# Reading an antibody interface with HPr, mutation by mutation

The starting design is an antibody Fv set against the phosphocarrier protein HPr from Eubacteriales incertae sedis. Every structure here, like every rise or fall in binding, is a computational estimate rather than a measurement.

Target: MAEMHTKIKNKTGLHARPASAFTEFCKGYPNEITLLNGEKEINPKSIISILAGGISKGTELKVVVEGEDAGKVCREIAGFLDGLEG

Starting design: VH: EVQLVESGGGLVQPGGSLRLSCVASGLSLSGRPVSWVRQAPGKGLEWVSAISRKGKKTYYSDSVKGRFTISRDSSMNTLYLQMDSLRVEDTAVYFCARDGDLEVSFVHVYLSKLGYWGQGTLVTVSS VL: QSVVTQPPSVSAAPGQKVTISCSGGSFGDDLNAVSWYQQLPGTAPKLLIYDNNKRPSGIPDRFSGSKSGTSATLDITGLQTGDEADYYCGTTDDSGTKLVFGGGTKLTVL

Co-folded model of the target and the binder:
């Protein structure tokens, strides 16, 4: 079990192409992954959940990962988010 | 006031069963991982089991896997440990412990920061 | 199963500094953060240090932690007789699914 804080830096946040790219990235992990935007829970493996999540530039997120290698997965997700462009 | 209160300990023969309860007040046992930790008389701490923030994952030490079952009733704010096939080496004080709501800027493993503890309940396994 | 090793006892005089060591093969991975717990006689453990070197609210700064390589330390300065306790380090195993405690260190203040 692991968690990490991150802040969305890209211009469009998790909308349109960044949202789709991130969803496919997260689906590559067997782990249960949850994003927390305040008290709002977002399933990053669901494009509908991400788009409803209200994740824009400057949003502070908590990334929560369960299961094997949760710390490494958490770090990789945060790196992906930090590398978003657009 | 925050309190975690364990109960259900007692004397049982080898091969027997017990169910431990931990009731929380001033603190939610939902939305954060919660653990059982035991301490044999005169010995050190041994982590036993944990349940994830959503309850979808349960974790066990190798010494208890297959014999113990952790569960949580969020409506009663209560954590349980069902202990089956008890052995003499399971004799210990059993503590309920929850993640401490401590924020970190890097990876934070919930199991490594147990910020809330009960006083424990004694389980004695003896013939 | 990961092994985490502590000396069984340490001692120092009031007002002095004591260092309690903790070693484990998995400590070299930054993901395996170390926590420290104090257990006063007859009481439940209390979290002193988390995330290698951070203090929860209410823990005085004379308690400090560090991790380097396969070793972690808890330093206690300005030692008081009320600090006599058992001290445990804890971390996760390499899978990230299990908590492992060291065997504990009994601190005696002489």
């Amino acid at each position: 079990m692991a968690e990490m804080h991150t802040k969305i830096k890209n211009k469009t946040g998790l909308h349109a192409r960044p949202a789709s790219a991130f969803t496919e990235f997260c689906k590559g992990y067997p782990n249960e992954i949850t994003l927390l935007n305040g008290e709002k829970e977002i399933n990053p493996k669901s494009i509908i959940s991400i788009l409803a999540g209200g994740i824009s530039k400057g949003t502070e997120l908590k990334v929560v990962v369960e299961g094997e290698d949760a710390g490494k997965v958490c770090r990789e997700i945060a790196g992906f988010l930090d590398g978003l462009e657009g | 006031e925050v309190q975690l209160v364990e109960s259900g300990g007692g004397l049982v023969q080898p091969g027997g069963s017990l169910r431990l309860s931990c009731v929380a007040s001033g603190l939610s046992l939902s939305g954060r991982p919660v653990s059982w930790v035991r301490q044999a008389p005169g010995k050190g701490l041994e982590w036993v089991s944990a349940i994830s923030r959503k309850g979808k994952k349960t974790y066990y030490s190798d010494s208890v896997k297959g014999r113990f079952t952790i569960s949580r009733d969020s409506s009663m704010n209560t954590l349980y440990l069902q202990m089956d096939s008890l052995r003499v080496e399971d004799t210990a004080v059993y503590f309920c412990a929850r993640d401490g709501d401590l924020e970190v800027s890097f990876v934070h493993v919930y199991l490594s920061k147990l910020g809330y503890w009960g006083q424990g309940t004694l389980v004695t396994v003896s013939s | 199963q990961s092994v985490v090793t502590q000396p069984p006892s340490v001692s120092a005089a009031p007002g002095q500094k004591v260092t309690i060591s903790c070693s484990g093969g998995s400590f070299g991975d930054d993901l395996n953060a170390v926590s420290w717990y104090q257990q006063l006689p007859g009481t439940a453990p209390k979290l002193l240090i988390y995330d290698n070197n951070k203090r929860p609210s209410g823990i005085p700064d004379r308690f400090s932690g560090s991790k380097s390589g396969t070793s972690a330390t808890l330093d206690i300065t300005g030692l008081q007789t009320g600090d006599e306790a058992d001290y445990y380090c804890g971390t996760t195993d390499d899978s990230g699914t299990k908590l492992v405690f060291g065997g504990g260190t009994k601190l005696t203040v002489l």

H: and L: mark the binder's heavy and light chains, each numbered sequentially; residues without a prefix belong to the target. CDR-H1 and CDR-H2 face acidic strands, where H:Arg32 pairs with Glu3, and H:Arg53, H:Lys54 and H:Lys56 meet Glu32 and Glu41. CDR-L3 follows the Glu68–Asp69 loop, while CDR-L1 rests on the helix beyond it. Each variant is built from, and compared with, the running best.

## H:P33E, H:K54Q, H:K113I and L:D94S

H:Pro33 rests on Met1, and H:Lys54 forms salt bridges with Glu32 and Glu41. H:Lys113 and L:Asp94 have no lasting target contact. What happens to binding with these mutations?

Prediction: it probably deteriorates. No reliable pose emerges, but removing positive charge and adding a carboxylate plausibly suits this acidic face poorly.

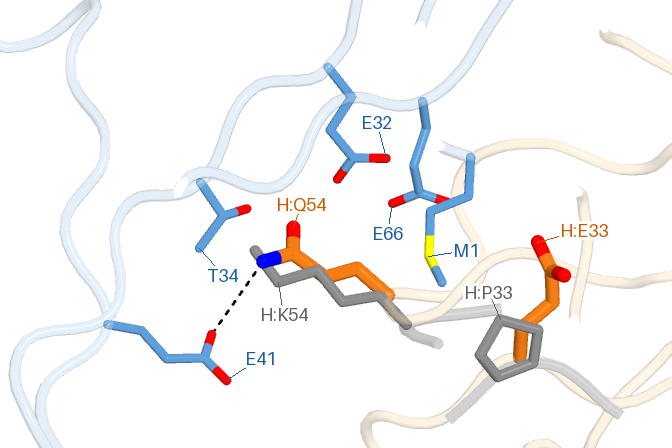
H:K54Q and H:P33E near Met1, Glu32 and Glu41, with old side chains gray, new ones orange and target residues blue. Dashes in these pictures mark polar contacts in a single prediction; a bond that most other predictions lack is treated as absent in the text.

## H:P33G, H:A50S, H:Y59L and L:L31Y

H:Pro33 and H:Tyr59 lie against Met1, which H:Ala50 grazes. The tyrosine also hydrogen-bonds to Glu66 and the Gly67 backbone, while L:Leu31 contacts Gly71 and Arg75. Is this set expected to increase affinity?

Prediction: no, a decrease is expected. The docking is uncertain. Leucine cannot supply the tyrosine's hydrogen bonds, which may contribute.

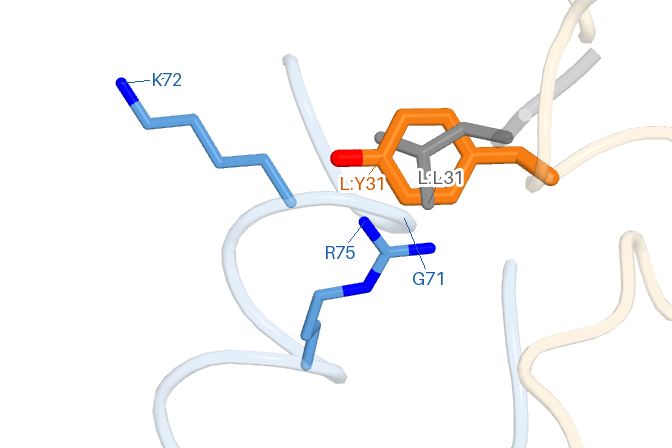
L:L31Y beside Gly71, Lys72 and Arg75.

## H:P33V, H:Y59G, L:S95T and L:T97S

H:Pro33 and H:Tyr59 make the contacts just described. L:Ser95 bonds backbone to backbone with Asp69, and L:Thr97 leans on Glu68. Would we regret ordering this variant?

Prediction: probably, since binding gets worse. Without a dependable structure, deleting the tyrosine side chain is only a suspect.

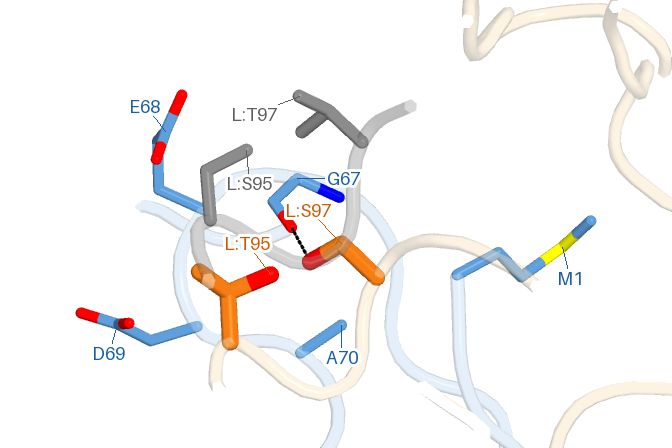
L:S95T and L:T97S near Gly67, Glu68 and Asp69.

## H:R32L, H:K54Y, H:Y59D and L:S95Y

H:Arg32 pairs with Glu3, though close to the like-charged Lys62. H:Lys54 bridges Glu32 and Glu41, H:Tyr59 touches Met1, Glu66 and Gly67, and L:Ser95 holds the Asp69 backbone. True or false: these mutations strengthen modelled binding.

Prediction: false, it gets much weaker. The model settles on no pose. Losing basic side chains while putting aspartate near Glu66 may spoil the charge match.

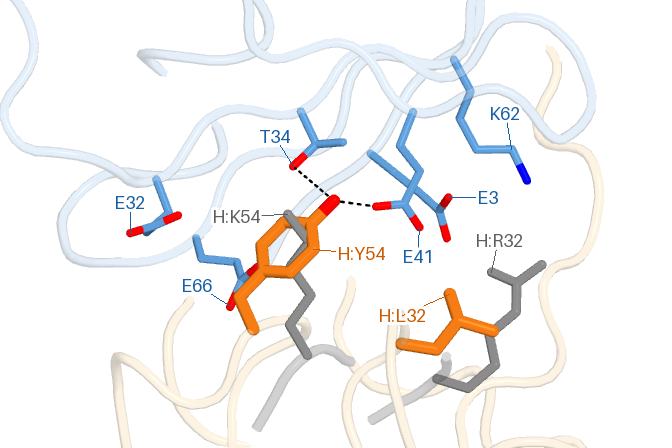
H:K54Y and H:R32L near Glu3, Glu32, Glu41 and Lys62.

## H:P33R and L:S95R

H:Pro33 sits on Met1, and L:Ser95 meets Asp69 through its backbone. What happens to binding with arginine at both positions?

Prediction: it probably improves, making this the running best. L:Arg95 keeps the backbone bond and adds salt bridges to Glu68 and Asp69, while H:Arg33 only brushes Met1. Elsewhere, H:Val104 reaches Glu3 and Met4, L:Asp30 pairs with Arg75, and H:Tyr59 leaves Met1. Matching the acidic loop with positive charge is a likely benefit, though the mutations are not tested separately here.

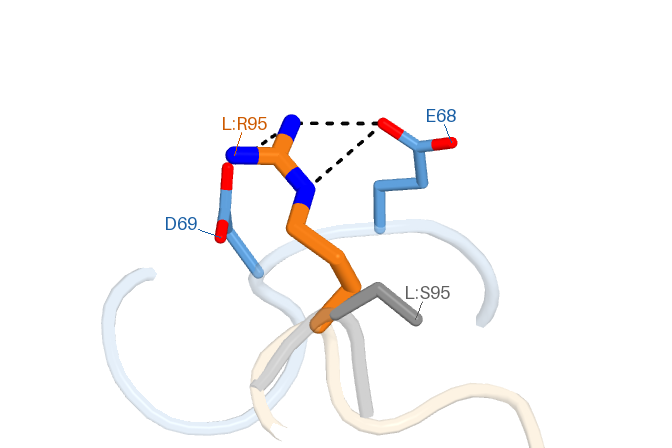
L:S95R beside Glu68 and Asp69.

## H:V109H and L:D30E

H:Val109 fits against Ala2 and Gly71, and L:Asp30 forms a salt bridge with Arg75. Is this pair expected to raise affinity?

Prediction: no, a drop is expected. No trustworthy pose shows why. Histidine may be too bulky or polar for that spot, or the longer glutamate may misplace its charge.

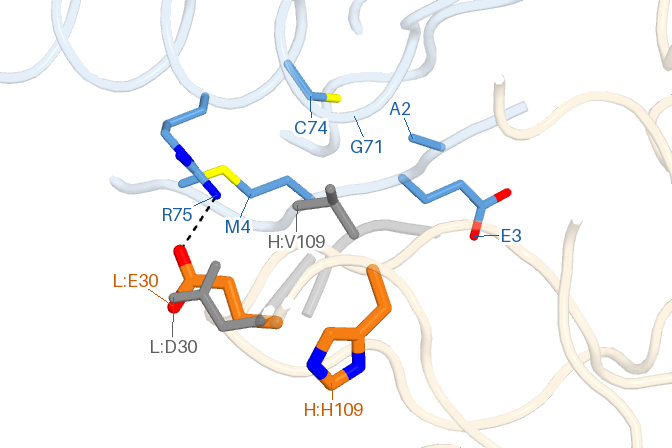
H:V109H and L:D30E near Ala2, Gly71 and Arg75.

## H:R53A and H:V107L

H:Arg53 touches Met1 and pairs with Glu41, while the H:Val107 backbone hydrogen-bonds to Arg75. Would we regret ordering these mutations?

Prediction: probably, as binding worsens. The complex is unresolved, but alanine cannot form a salt bridge, a plausible cost.

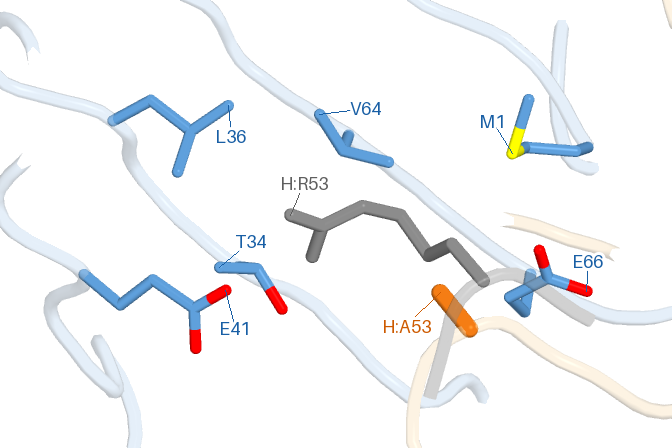
H:R53A near Met1, Thr34 and Glu41.

## H:F106L and L:L31F

H:Phe106 lies on His5 and Thr6, and L:Leu31 on Gly71, Lys72 and Arg75. True or false: exchanging these side chains strengthens modelled binding.

Prediction: false, it weakens sharply. No convincing pose remains. Both positions stay hydrophobic, so shape probably matters: a ring may suit His5 yet crowd the helix.

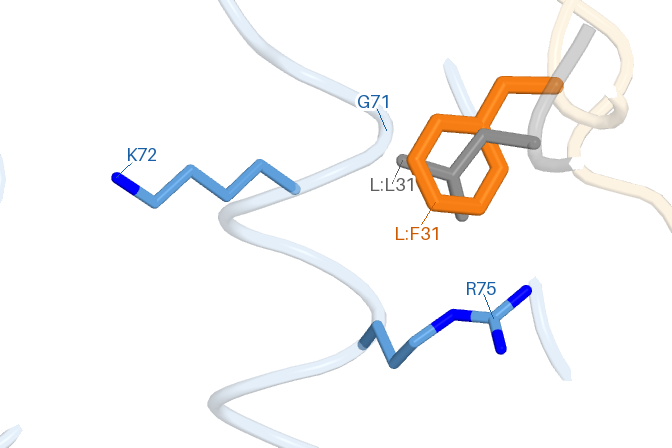
L:L31F beside Gly71, Lys72 and Arg75.

## H:K56S and L:G96D

H:Lys56 forms a salt bridge with Glu32, and L:Gly96 just skims Met1. What happens to binding with these replacements?

Prediction: it probably improves, and both mutations join the running best. H:Ser56 hydrogen-bonds to Glu32. L:Asp96 nestles against Asp69 and bonds to the backbone of Ala70 and Gly71. It appears to cap the helix, whose exposed amides welcome a carboxylate even amid acidic neighbours. H:Phe106 also reaches Glu60, and H:Ser112 gains a backbone bond with Met1.

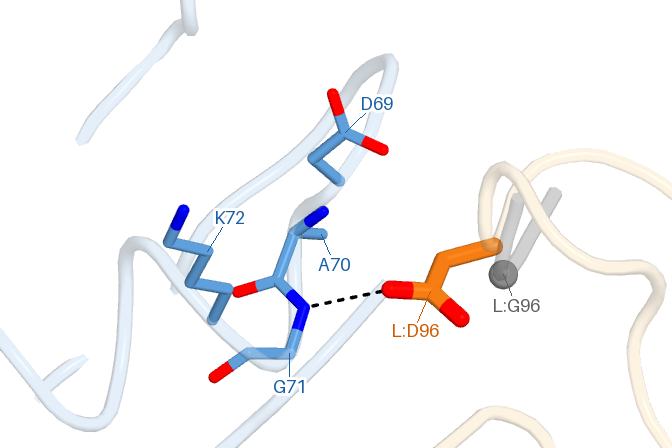
L:G96D beside Asp69, Ala70 and Gly71.

## H:K54D and H:V104I

H:Lys54 lies along Glu32 and pairs with Glu41. H:Val104 covers Glu3, Met4 and His5. Are these mutations expected to increase affinity?

Prediction: no, a decrease is expected. H:Asp54 gives up the salt bridge and sits beside Glu32, where repulsion is likely. H:Ile104 trades Met4 for Lys62, and hydrogen bonds vanish between H:Arg53 and Thr34 and between H:Ser105 and His5.

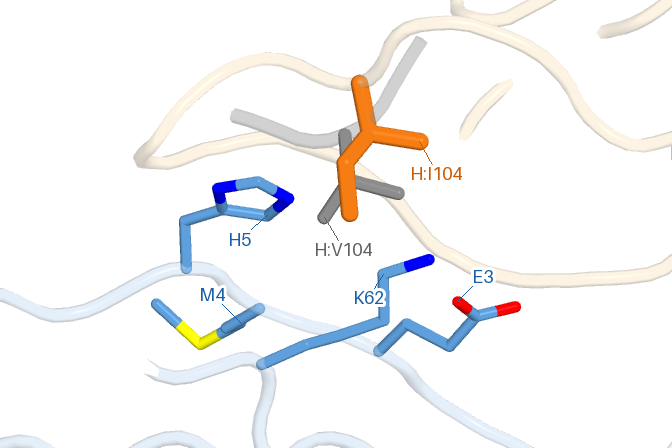
H:V104I near Glu3, Met4, His5 and Lys62.

## H:S30H, H:G31R, H:K54R and H:K57L

H:Lys54 contacts Glu32 and Glu41, whereas H:Ser30, H:Gly31 and H:Lys57 make no persistent contact. Would we regret ordering this variant?

Prediction: no, binding improves, and the whole set enters the running best. H:Arg31 takes over the salt bridge to Glu41, while H:Arg54 hydrogen-bonds to Glu32, Thr34 and the Ile33 backbone. H:Leu57 settles on Glu32 and Glu66; H:His30 remains unengaged.

Nearby, H:Arg33 pairs with Glu66, and H:Ser52 and the H:Arg53 backbone bond to Glu32, although H:Arg32 releases Glu3 and H:Arg53 releases Thr34. The gain plausibly reflects this richer network, since arginine can donate hydrogen bonds in several directions.

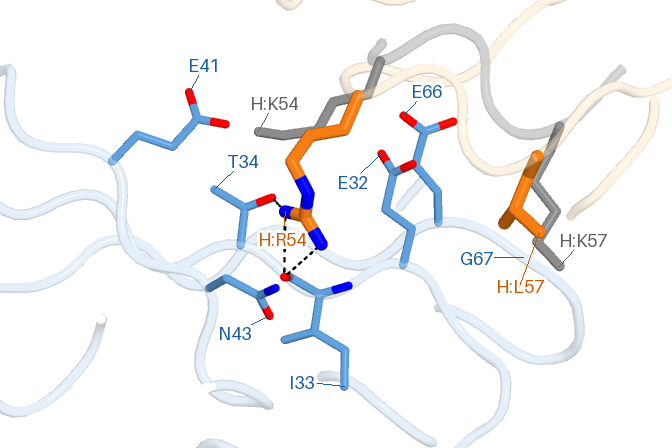
H:K54R and H:K57L near Glu32, Ile33, Thr34, Glu41 and Glu66.

## H:S52T and H:S105R

H:Ser52 hydrogen-bonds to Glu32 and touches Glu66, while H:Ser105 has no stable partner. True or false: this pair strengthens modelled binding.

Prediction: false, it gets weaker. H:Thr52 keeps the serine's contacts, and H:Arg105 merely grazes His5. However, H:Leu57 leaves Glu32 and Glu66, and H:Tyr59 loses its bond to Glu66. Threonine's extra methyl may displace these neighbours.

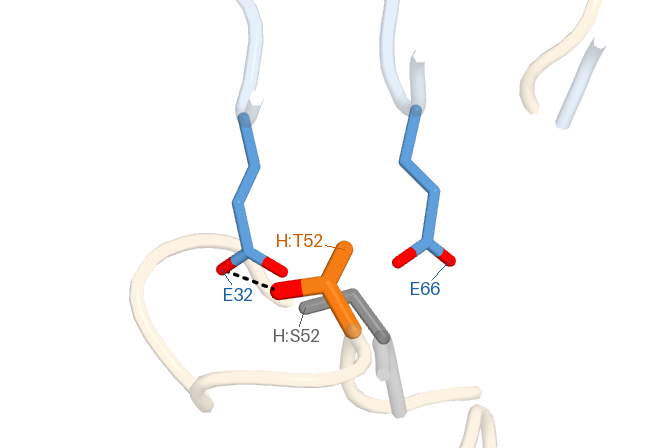
H:S52T beside Glu32 and Glu66.

## H:R33E, H:R54L, H:S56K and L:D96G

H:Arg33 pairs with Glu66, H:Arg54 bonds along Glu32–Thr34, H:Ser56 bonds to Glu32, and L:Asp96 holds the Ala70–Gly71 backbone. What happens to binding when all of them change?

Prediction: it probably deteriorates severely. H:Glu33 lies on Met1, H:Leu54 makes only glancing contact, and L:Gly96 bonds to the Met1 backbone instead of the helix. H:Lys56 regains its Glu32 salt bridge, but that and new contacts elsewhere apparently cannot replace the dismantled network.

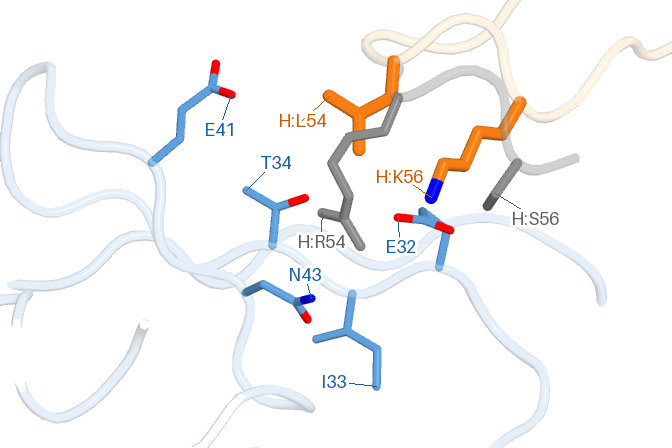
H:R54L and H:S56K near Glu32, Thr34 and Glu41.

## H:S52T and L:R95S

H:Ser52 contacts Glu32 and Glu66, and L:Arg95 forms salt bridges with Glu68 and Asp69. Is this combination expected to raise affinity?

Prediction: no, a fall is expected. L:Ser95 retains only the backbone bond to Asp69. H:Thr52 keeps its partners, but H:Leu57 shifts from Glu66 toward Asn31, and H:Tyr59 loses its bonds to Glu66 and Gly67. Either the missing charge or the disturbed CDR-H2 could be responsible.

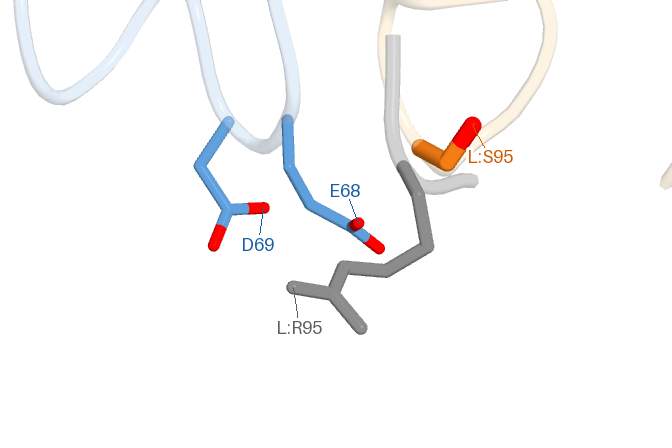
L:R95S beside Glu68 and Asp69.

## H:R31K, H:S52T, H:G55S and H:F106W

H:Arg31 pairs with Glu41, H:Ser52 contacts Glu32 and Glu66, H:Gly55 skims Glu32, and H:Phe106 rests on His5. Would we regret ordering these conservative mutations?

Prediction: probably, because binding declines. H:Lys31 touches Glu41 without a salt bridge, H:Ser55 changes little, and H:Trp106 spreads onto Thr6 and Glu60. H:Leu57 and H:Tyr59 again lose Glu66. That loss accompanies every H:Thr52 variant, suggesting that the threonine disturbs the loop while keeping its own contacts.

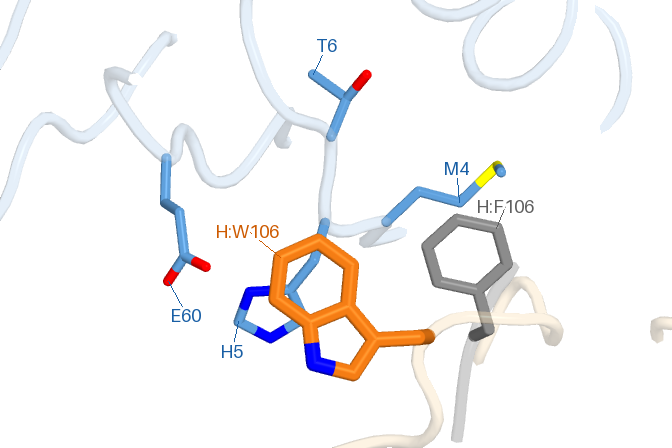
H:F106W near His5, Thr6 and Glu60.

## H:R33P, H:R54K, H:S56K and L:D96G

H:Arg33 engages Glu66, H:Arg54 and H:Ser56 bond to the Glu32 strand, and L:Asp96 bonds to the start of the helix. True or false: restoring their original residues strengthens modelled binding.

Prediction: false, it becomes far weaker. H:Pro33 and L:Gly96 return to Met1, and H:Lys56 scarcely reaches Glu32. H:Lys54 pairs with Glu41 but lacks the arginine's hydrogen bonds, and H:Tyr59 loses its bond to Glu66. Net charge is no lower, so the placement of polar groups seems to matter beyond charge alone.

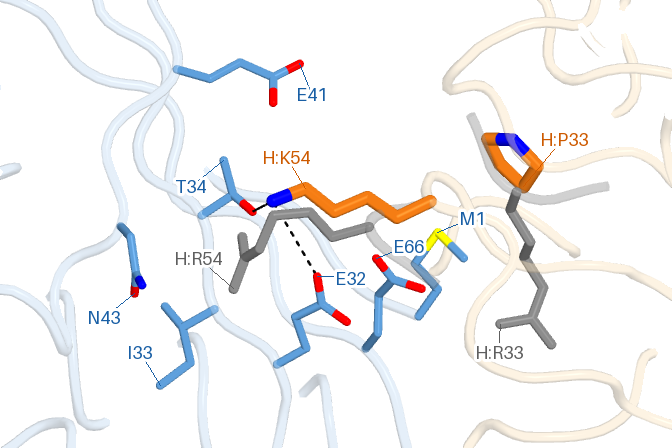
H:R54K and H:R33P near Met1, Glu32, Thr34, Glu41 and Glu66.

## H:S56V and H:F106M

H:Ser56 bonds to Glu32 through both backbone and side chain, and H:Phe106 lies against His5. What happens to binding with valine and methionine here?

Prediction: it probably deteriorates. H:Val56 keeps the backbone bond and touches Glu32 but has no hydroxyl to offer. H:Met106 still contacts His5. The lost hydrogen bond, the lost ring or both may explain the decline.

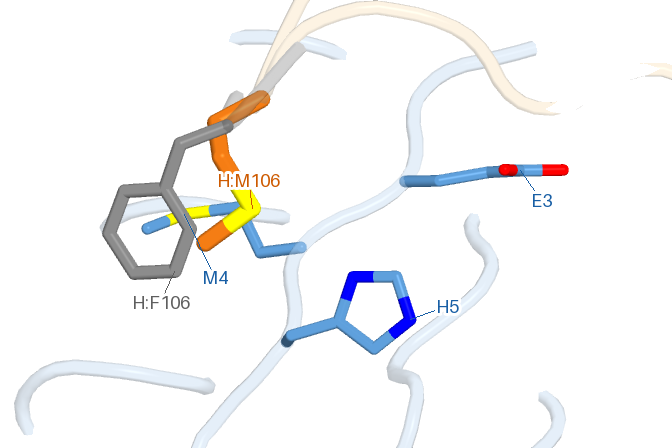
H:F106M near Glu3, Met4 and His5.

## What this target wants

The best design overall carries H:S30H, H:G31R, H:P33R, H:K54R, H:K56S, H:K57L, L:S95R and L:G96D. It is predicted to bind far better than the start, with moderate confidence in the modelled interface.

Final design: VH: EVQLVESGGGLVQPGGSLRLSCVASGLSLHRRRVSWVRQAPGKGLEWVSAISRRGSLTYYSDSVKGRFTISRDSSMNTLYLQMDSLRVEDTAVYFCARDGDLEVSFVHVYLSKLGYWGQGTLVTVSS VL: QSVVTQPPSVSAAPGQKVTISCSGGSFGDDLNAVSWYQQLPGTAPKLLIYDNNKRPSGIPDRFSGSKSGTSATLDITGLQTGDEADYYCGTTDDRDTKLVFGGGTKLTVL

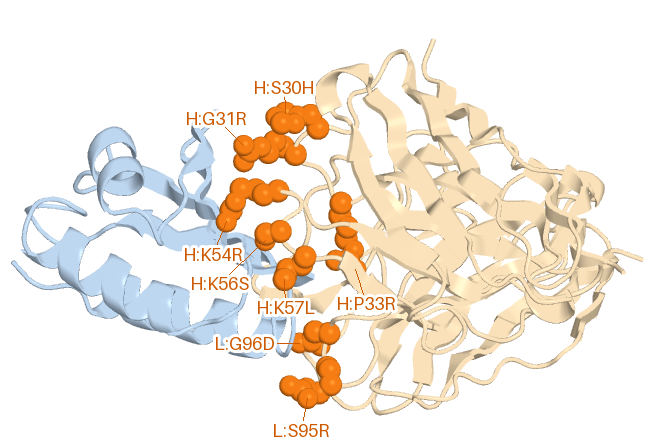
The whole final complex, with the target pale blue, the binder pale orange and side chains that differ from the start as orange spheres.

Because mutations come in groups, their individual roles remain inferences. The predictions favor arginines placed against the target's acids: H:Arg31 and H:Arg53 at Glu41, H:Arg33 at Glu66, and L:Arg95 at Glu68 and Asp69. Along the Glu32 strand they favor the hydrogen bonds of H:Arg54 and the small hydroxyl side chains of H:Ser52 and H:Ser56, with H:Leu57 and H:Tyr59 holding Glu66.

At the helix, they favor the capping carboxylate of L:Asp96 and the aliphatic side chains of L:Leu31 and H:Val109. CDR-H3 completes the interface, with H:Phe106 on His5, H:Glu103 paired with Lys62, and H:Val104, H:Tyr110 and H:Lys113 around Glu3.

The predictions argue against acids in place of H:Arg33 or H:Arg54, branched side chains in place of H:Ser52 or H:Ser56, rings in place of L:Leu31, and removal of H:Tyr59. On this acidic surface, they favor charged and polar groups that reach a specific partner without dislodging their neighbours.